The target is a membrane protein from Bacteroidota, possibly a single domain of it.

Target sequence: MKTQDPIKTIMTAQVYTVQEDGDLHEVIHMFKKHKIRHVPVLKGKQLVGMISRTDINRLSFGALFENQQGTDETVLEMLSINEVMTSKIKVAQATQSIHEVAHIFTTEKFHTLPVVEDGNLVGIVSTTDVILYFLGKP

Starting minibinder sequence: SRMIRRMAYLYIAIMEELGDNAGPEGEAEDAGDDSPAARRRRMLRRMARLLWPILLRYRLAHA

This is the structural model for those sequences.
Amino acid sequence: MKTQDPIKTIMTAQVYTVQEDGDLHEVIHMFKKHKIRHVPVLKGKQLVGMISRTDINRLSFGALFENQQGTDETVLEMLSINEVMTSKIKVAQATQSIHEVAHIFTTEKFHTLPVVEDGNLVGIVSTTDVILYFLGKP
Amino acid sequence: SRMIRRMAYLYIAIMEELGDNAGPEGEAEDAGDDSPAARRRRMLRRMARLLWPILLRYRLAHA
């Protein structure tokens, strides 16, 4: 497999997602259950954002001073995913080469990219995926 | 070479330790924080930034 191959050949194609009008508890559950760091946010099949543990932590910074267990639960129940997510995100096209996507990681500070095809989310790729691909070639 | 392979494993270990703190949001949270943990995370990010282009250039040249 060569670095000119499409990025979809090394991406994680089974992607856990949430809908933009969903409950933040769903996101927190996914972080724990699937041991993932970022969750793409959809409107139907359309990718509209990404939500990370860091996004959640910013809204829960008041819990750093917590004296009440239920305060964080109430706040999380009142907010929707689209109010917490990062909506201006860079994506990779499924047909872009591994080389092209690796170059994006070189020029940017983020280390993961959602992968889209015809506007629909088809996977996620990370710098770790690229490095593991390099390690898998003798 | 063994050197490049060791550098690749080092990169992966750094990214695993940093986790969600690897990206620009984590970097911004650590800005101005002089705690040992924040200083370590800044060092790890610097190391990762140095390693990535080396690993990419080597594999592209030898792929």

All structures and changes in binding described here are computed predictions, not experimental observations.

## Candidate 1: E25D

With E25D, the binder is predicted to grip the target about as well as before. In binder helix 2, E25 rests against target T54 and forms a salt bridge with R58, but lies near the like charge of D55. The shorter aspartate instead touches and hydrogen-bonds to target H38. The exchange appears to balance out, and the starting design remains the incumbent, the best design so far.

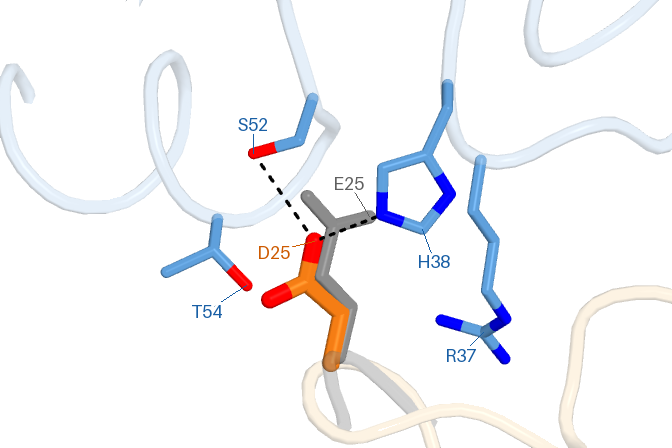
E25D near target R37, H38, S52 and T54, with the old binder laid onto the new pose, the old side chain gray, the new one orange and target residues blue. These views use one predicted model apiece and draw its polar contacts as dashes; the text goes by what most predictions agree on, which may be fewer bonds.

## Candidate 2: E16K

The E16K variant seems, in the model, to bind about as strongly as the incumbent. E16, in binder helix 1, only grazes target R37, and lysine finds no lasting partner. Such a peripheral site probably tolerates either charge. The mutation is not kept.

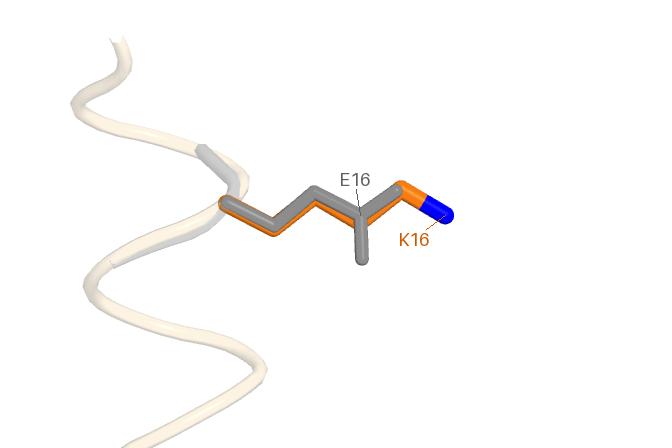
E16K, with the old binder laid onto the new pose and no target residue near enough to draw.

## Candidate 3: Y11L

After Y11L, predicted affinity falls far below the incumbent's. Y11, in binder helix 1, hydrogen-bonds to target T127 and lies against T127 and I131. Leucine has neither the ring nor the hydroxyl, which may explain the loss, but the variant cannot be placed reliably on the target. Y11 stays.

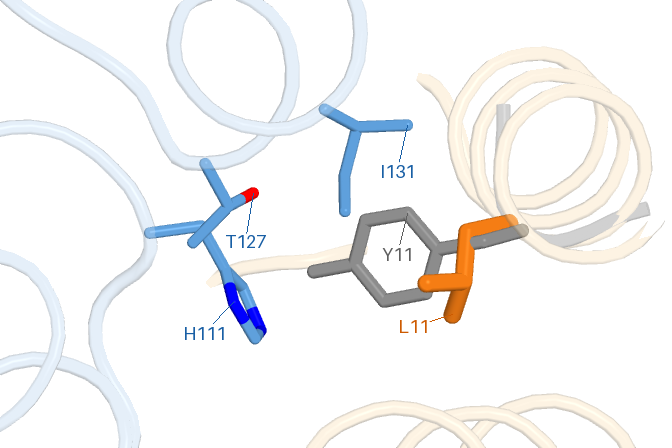
Y11L laid onto the earlier design's pose, beside target H111, T127 and I131.

## Candidate 4: P53R

With P53R, the binder is expected to grip the target better. The proline, in binder helix 3, has no stable contact, and arginine only brushes target T106. Elsewhere, binder D20 gains a salt bridge to target R37, and binder E27 settles against target K109. The benefit may be indirect, since proline disrupts helical hydrogen bonding and arginine suits a helix. This candidate becomes the incumbent.

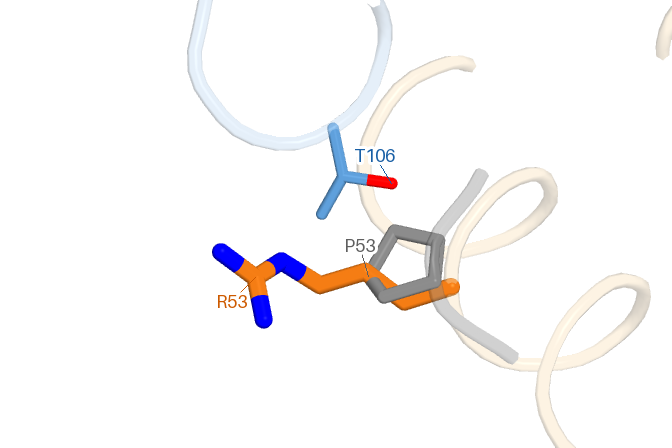
P53R beside target T106.

## Candidate 5: W52K

The W52K variant is predicted to bind less strongly than the incumbent. From binder helix 3, W52 nestles among target A102, F105, T106, T127, V130 and I131, and hydrogen-bonds to T106. Lysine keeps some packing and forms hydrogen bonds to target H111 and the backbone of F105, E108 and F110. These apparently cannot replace a broad ring on a largely nonpolar surface, so W52 stays.

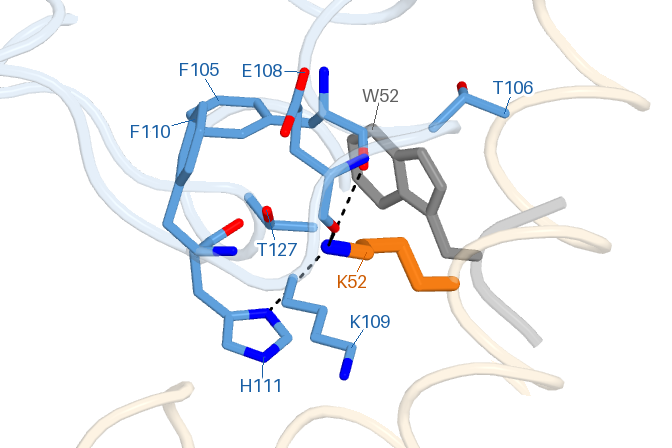
W52K among target F105, T106, E108, K109, F110, H111 and T127.

## Candidate 6: D20A

After D20A, the binder shows a large loss in computed affinity. D20, in the loop after binder helix 1, forms salt bridges with target R37 and R53. Alanine removes the charge, and the model finds no dependable placement for the variant. The aspartate plausibly anchors the loop to this basic patch, and it is retained.

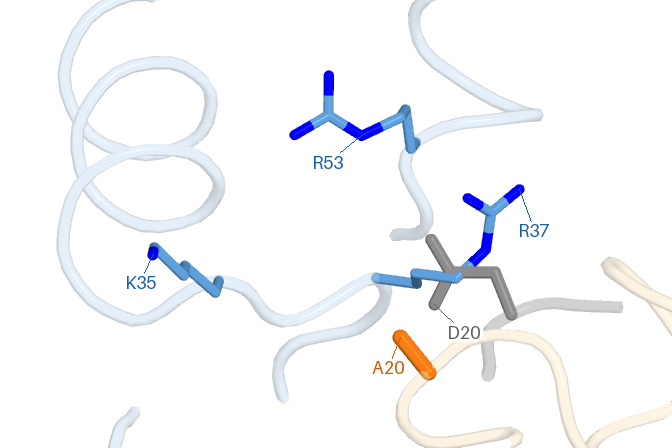
D20A near target K35, R37 and R53.

## Candidate 7: E27D

With E27D, the predicted grip weakens. E27, in binder helix 2, lies along target K109 and pairs with its charge. Aspartate holds no steady contact, and binder W52 also loses its packing against target T106. Since the charge is unchanged, the extra reach of glutamate probably matters. E27 stays.

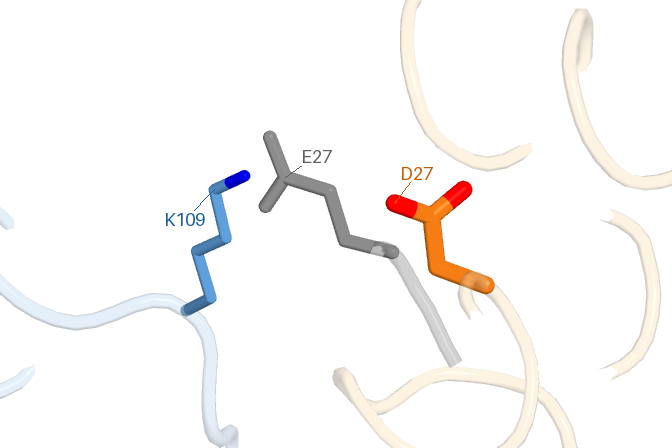
E27D beside target K109.

## Candidate 8: R59W

The R59W variant seems, as modelled, to bind more strongly than the incumbent. In binder helix 3, arginine leans on target F134, whereas tryptophan covers both F134 and I131. A large aromatic ring likely suits these hydrophobic neighbours better. Other contacts shift too: binder L56 leaves F134, and binder D20 trades its salt bridge with target R37 for backbone-mediated hydrogen bonds with I36 and R37. R59W joins P53R in the incumbent.

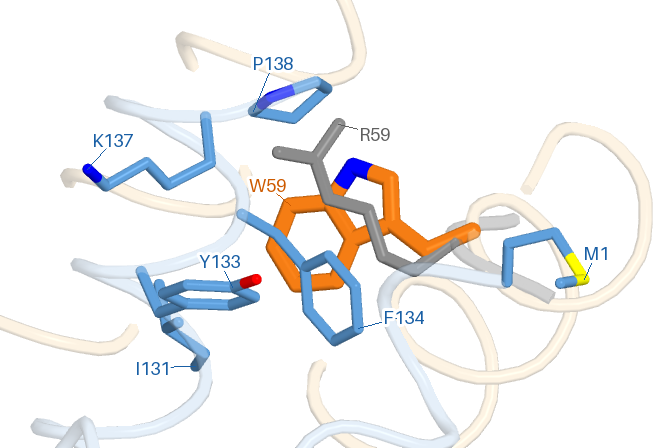
R59W with target residues including I131, Y133 and F134.

## Candidate 9: G23D

After G23D, the binder is expected to lose affinity. G23, in the loop just before binder helix 2, skims target K109 and H111. Aspartate touches and hydrogen-bonds to target H38, but binder E25 loses its packing there, and binder D20 and N21 lose hydrogen bonds to target I36 and R37, respectively. The loop may depend on glycine's small size or flexibility. G23 is retained.

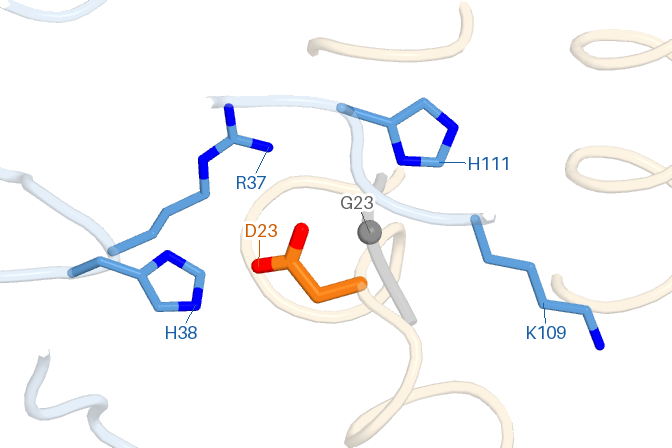
G23D near target R37, H38, K109 and H111.

## Candidate 10: L56Q

With L56Q, the modelled grip is far worse. L56, in binder helix 3, sits against target A102, while glutamine gives up that contact and merely grazes target T106. A polar amide is probably a poor match for this nonpolar spot, and a salt bridge gained between binder D20 and target R53 does not compensate. L56 stays.

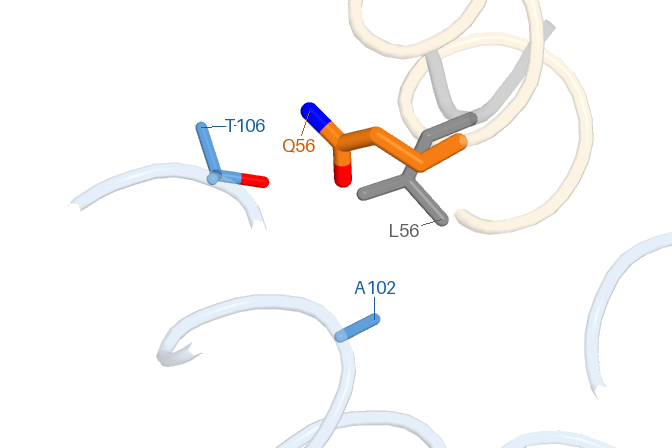
L56Q beside target A102 and T106.

## Candidate 11: A63Q

The A63Q variant is predicted to bind more strongly than the incumbent. At the binder's C-terminus, alanine scarcely reaches target M1. Glutamine lies against target K2 and T3 and hydrogen-bonds to the K2 backbone. Its length and amide seem to fasten this end of the binder, even though binder D20 and E25 give up some contact. The incumbent now carries P53R/R59W/A63Q.

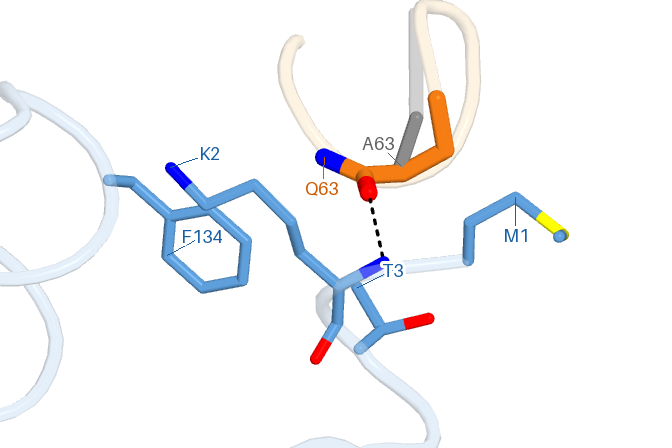
A63Q near target M1, K2, T3 and F134.

## Candidate 12: E25D

After E25D, predicted affinity drops below the incumbent's. Binder E25 now hydrogen-bonds to target H38, S52 and T54, and the shorter aspartate holds only H38. The same mutation was neutral in the starting design, where glutamate had a different set of partners, so its cost seems to depend on the network it interrupts. E25 stays.

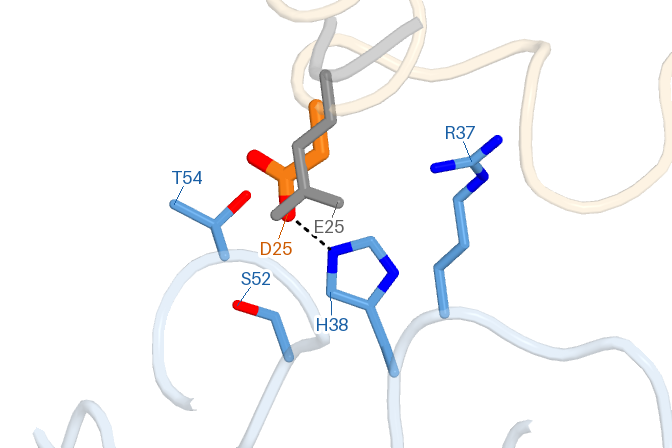
E25D near target R37, H38, S52 and T54.

## Candidate 13: R49L

With R49L, the binder is computed to grip the target less well. Neither residue at this site in binder helix 3 makes lasting contact with the target, so direct contacts do not explain the result. Binder E27, W52 and L60 lose packing against target K109, T106 and T3, respectively, suggesting an indirect effect. The mutation is dropped.

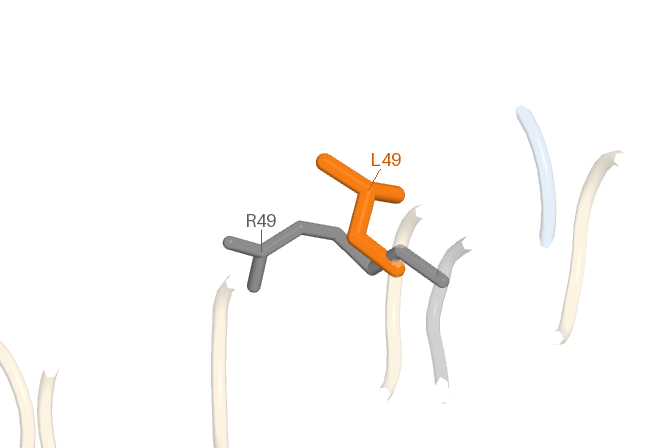
R49L, with no target residue near enough to draw.

## Candidate 14: Y9L

The Y9L variant appears, by prediction, to bind less strongly than the incumbent. Y9, in binder helix 1, rests on target L135, which leucine hardly reaches. The salt bridge from binder E29 to target R37 also disappears. Hydrophobic character alone seems insufficient without the ring's size, and Y9 stays.

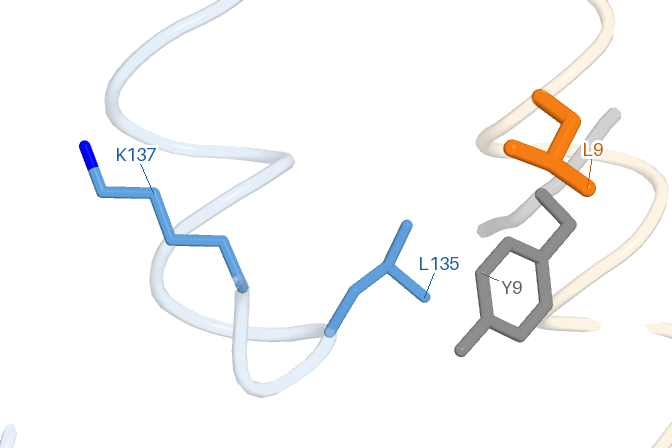
Y9L beside target L135 and K137.

## Candidate 15: D20A

After D20A, the binder is expected to show a loss in affinity. Alanine preserves the binder loop's packing against target I36 and R37 and its backbone hydrogen bond to R37, but forfeits the salt bridge to target R53. Binder E25 also loses hydrogen bonds to target H38 and T54. The penalty is milder than in candidate 6, perhaps because the loop now has support that needs no charge. D20 stays.

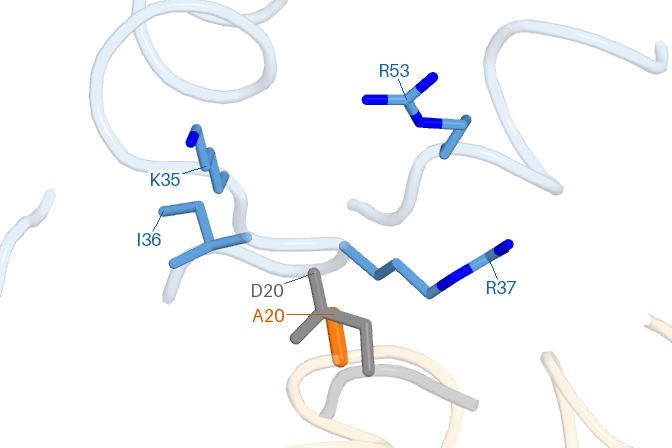
D20A near target K35, I36, R37 and R53.

## Candidate 16: W59L

With W59L, the predicted grip is weaker. Leucine at this site in binder helix 3 still meets target F134 but misses I131, and binder Q63 loses its hold on target K2. Arginine also missed I131, so tryptophan's advantage over both probably comes from spanning the patch. W59 is kept.

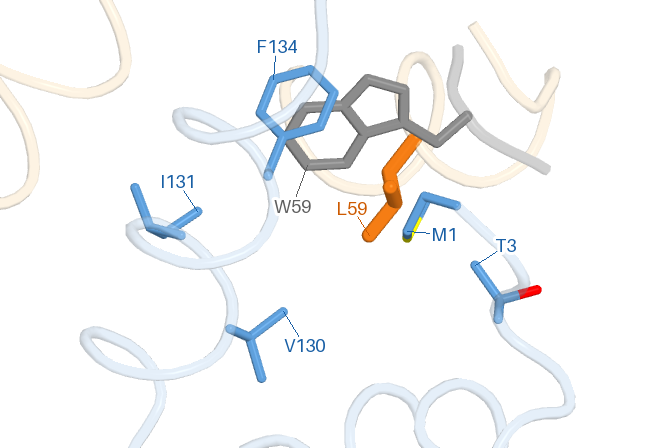
W59L near target M1, T3, V130, I131 and F134.

## Candidate 17: A22V

The A22V variant seems, in the model, to bind less strongly than the incumbent. In the binder loop, the backbone of A22 hydrogen-bonds to target H111. Valine replaces that bond with simple packing, and binder E25 loses its bond to target H38. The branched side chain may push the loop out of register. A22 stays.

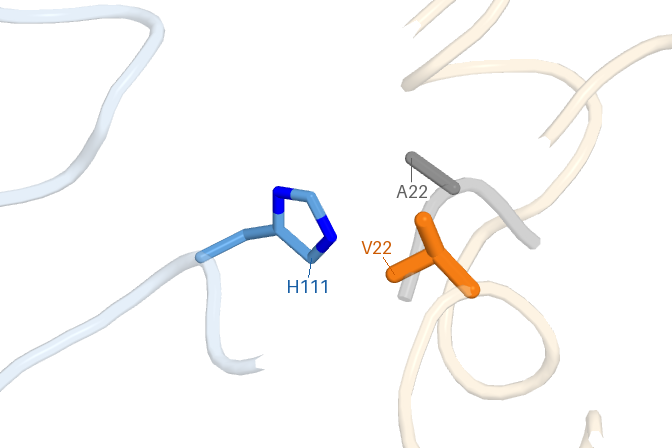
A22V beside target H111.

## Candidate 18: Y11F

After Y11F, computed affinity falls sharply. Phenylalanine keeps binder helix 1 in contact with target T127 and I131 but cannot hydrogen-bond to T127. The bonds from binder A22 to target H111 and from binder Q63 to target K2 also disappear. Only a hydroxyl has been removed, so this result and Y11L both suggest that it helps position the binder. Y11 is retained.

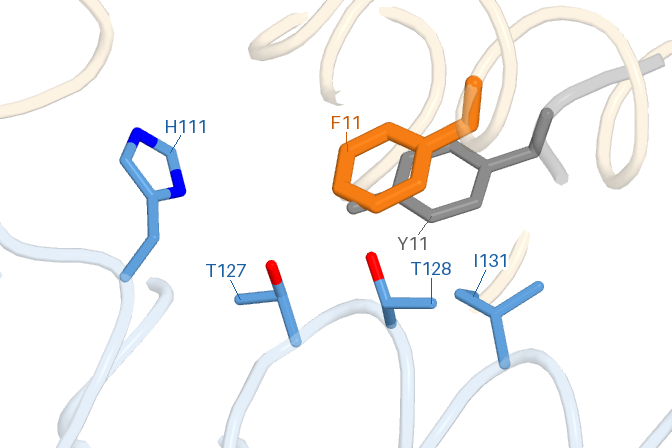
Y11F near target H111, T127, T128 and I131.

## Candidate 19: L56Q

With L56Q, the binder is again predicted to grip far worse. Leucine's packing against target A102 gives way to glancing contacts with A102, H103 and T106, and binder L60 comes away from target T3. A large loss both with and without A63Q supports a need for nonpolar packing here. The incumbent is unchanged.

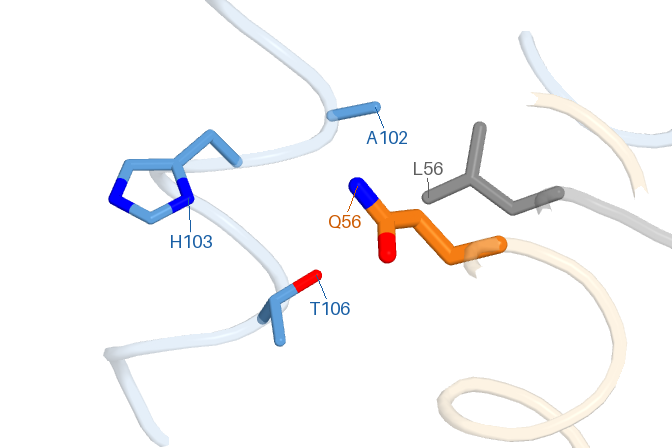
L56Q near target A102, H103 and T106.

## What the target wants

The best design overall is candidate 11, carrying P53R/R59W/A63Q. It is predicted to bind far better than the starting design, and its interface is modelled with confidence.

Final sequence: SRMIRRMAYLYIAIMEELGDNAGPEGEAEDAGDDSPAARRRRMLRRMARLLWRILLRYWLAHQ

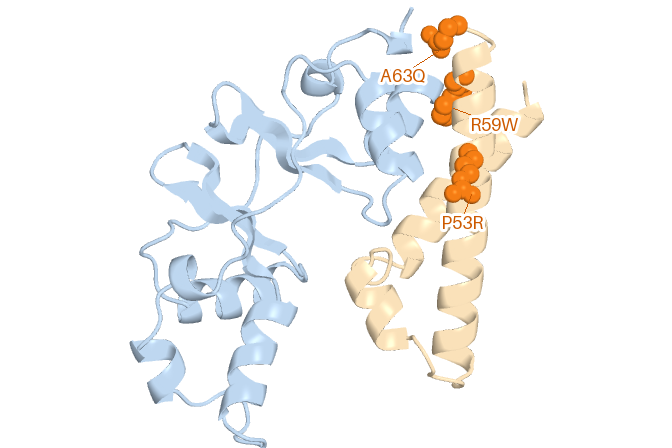
The final complex, with the target pale blue, the binder pale orange and the P53R/R59W/A63Q side chains as orange spheres.

The predictions favor large, well-fitted side chains over the target's nonpolar helical surface. Binder W52 covers the patch around target F105 and V130, L56 meets target A102, W59 spans target I131 and F134, and Y9 reaches target L135. Binder position 11 calls for tyrosine, with its hydroxyl bonded to target T127.

On the polar side, they favor acids of suitable length: binder D20 for target R53, E25 for target H38, S52 and T54, and E27 for target K109. Small residues are preferred at binder positions 22 and 23, and glutamine at 63 reaches the target's N-terminus. In binder helix 3, arginine fares better than proline at 53 and leucine at 49, probably for indirect reasons.

The predictions argue against shrinking the aromatic residues, putting lysine or glutamine where W52 and L56 pack, shortening or neutralizing the interface acids, and crowding the loop. A new hydrogen bond must always be weighed against the contacts it displaces.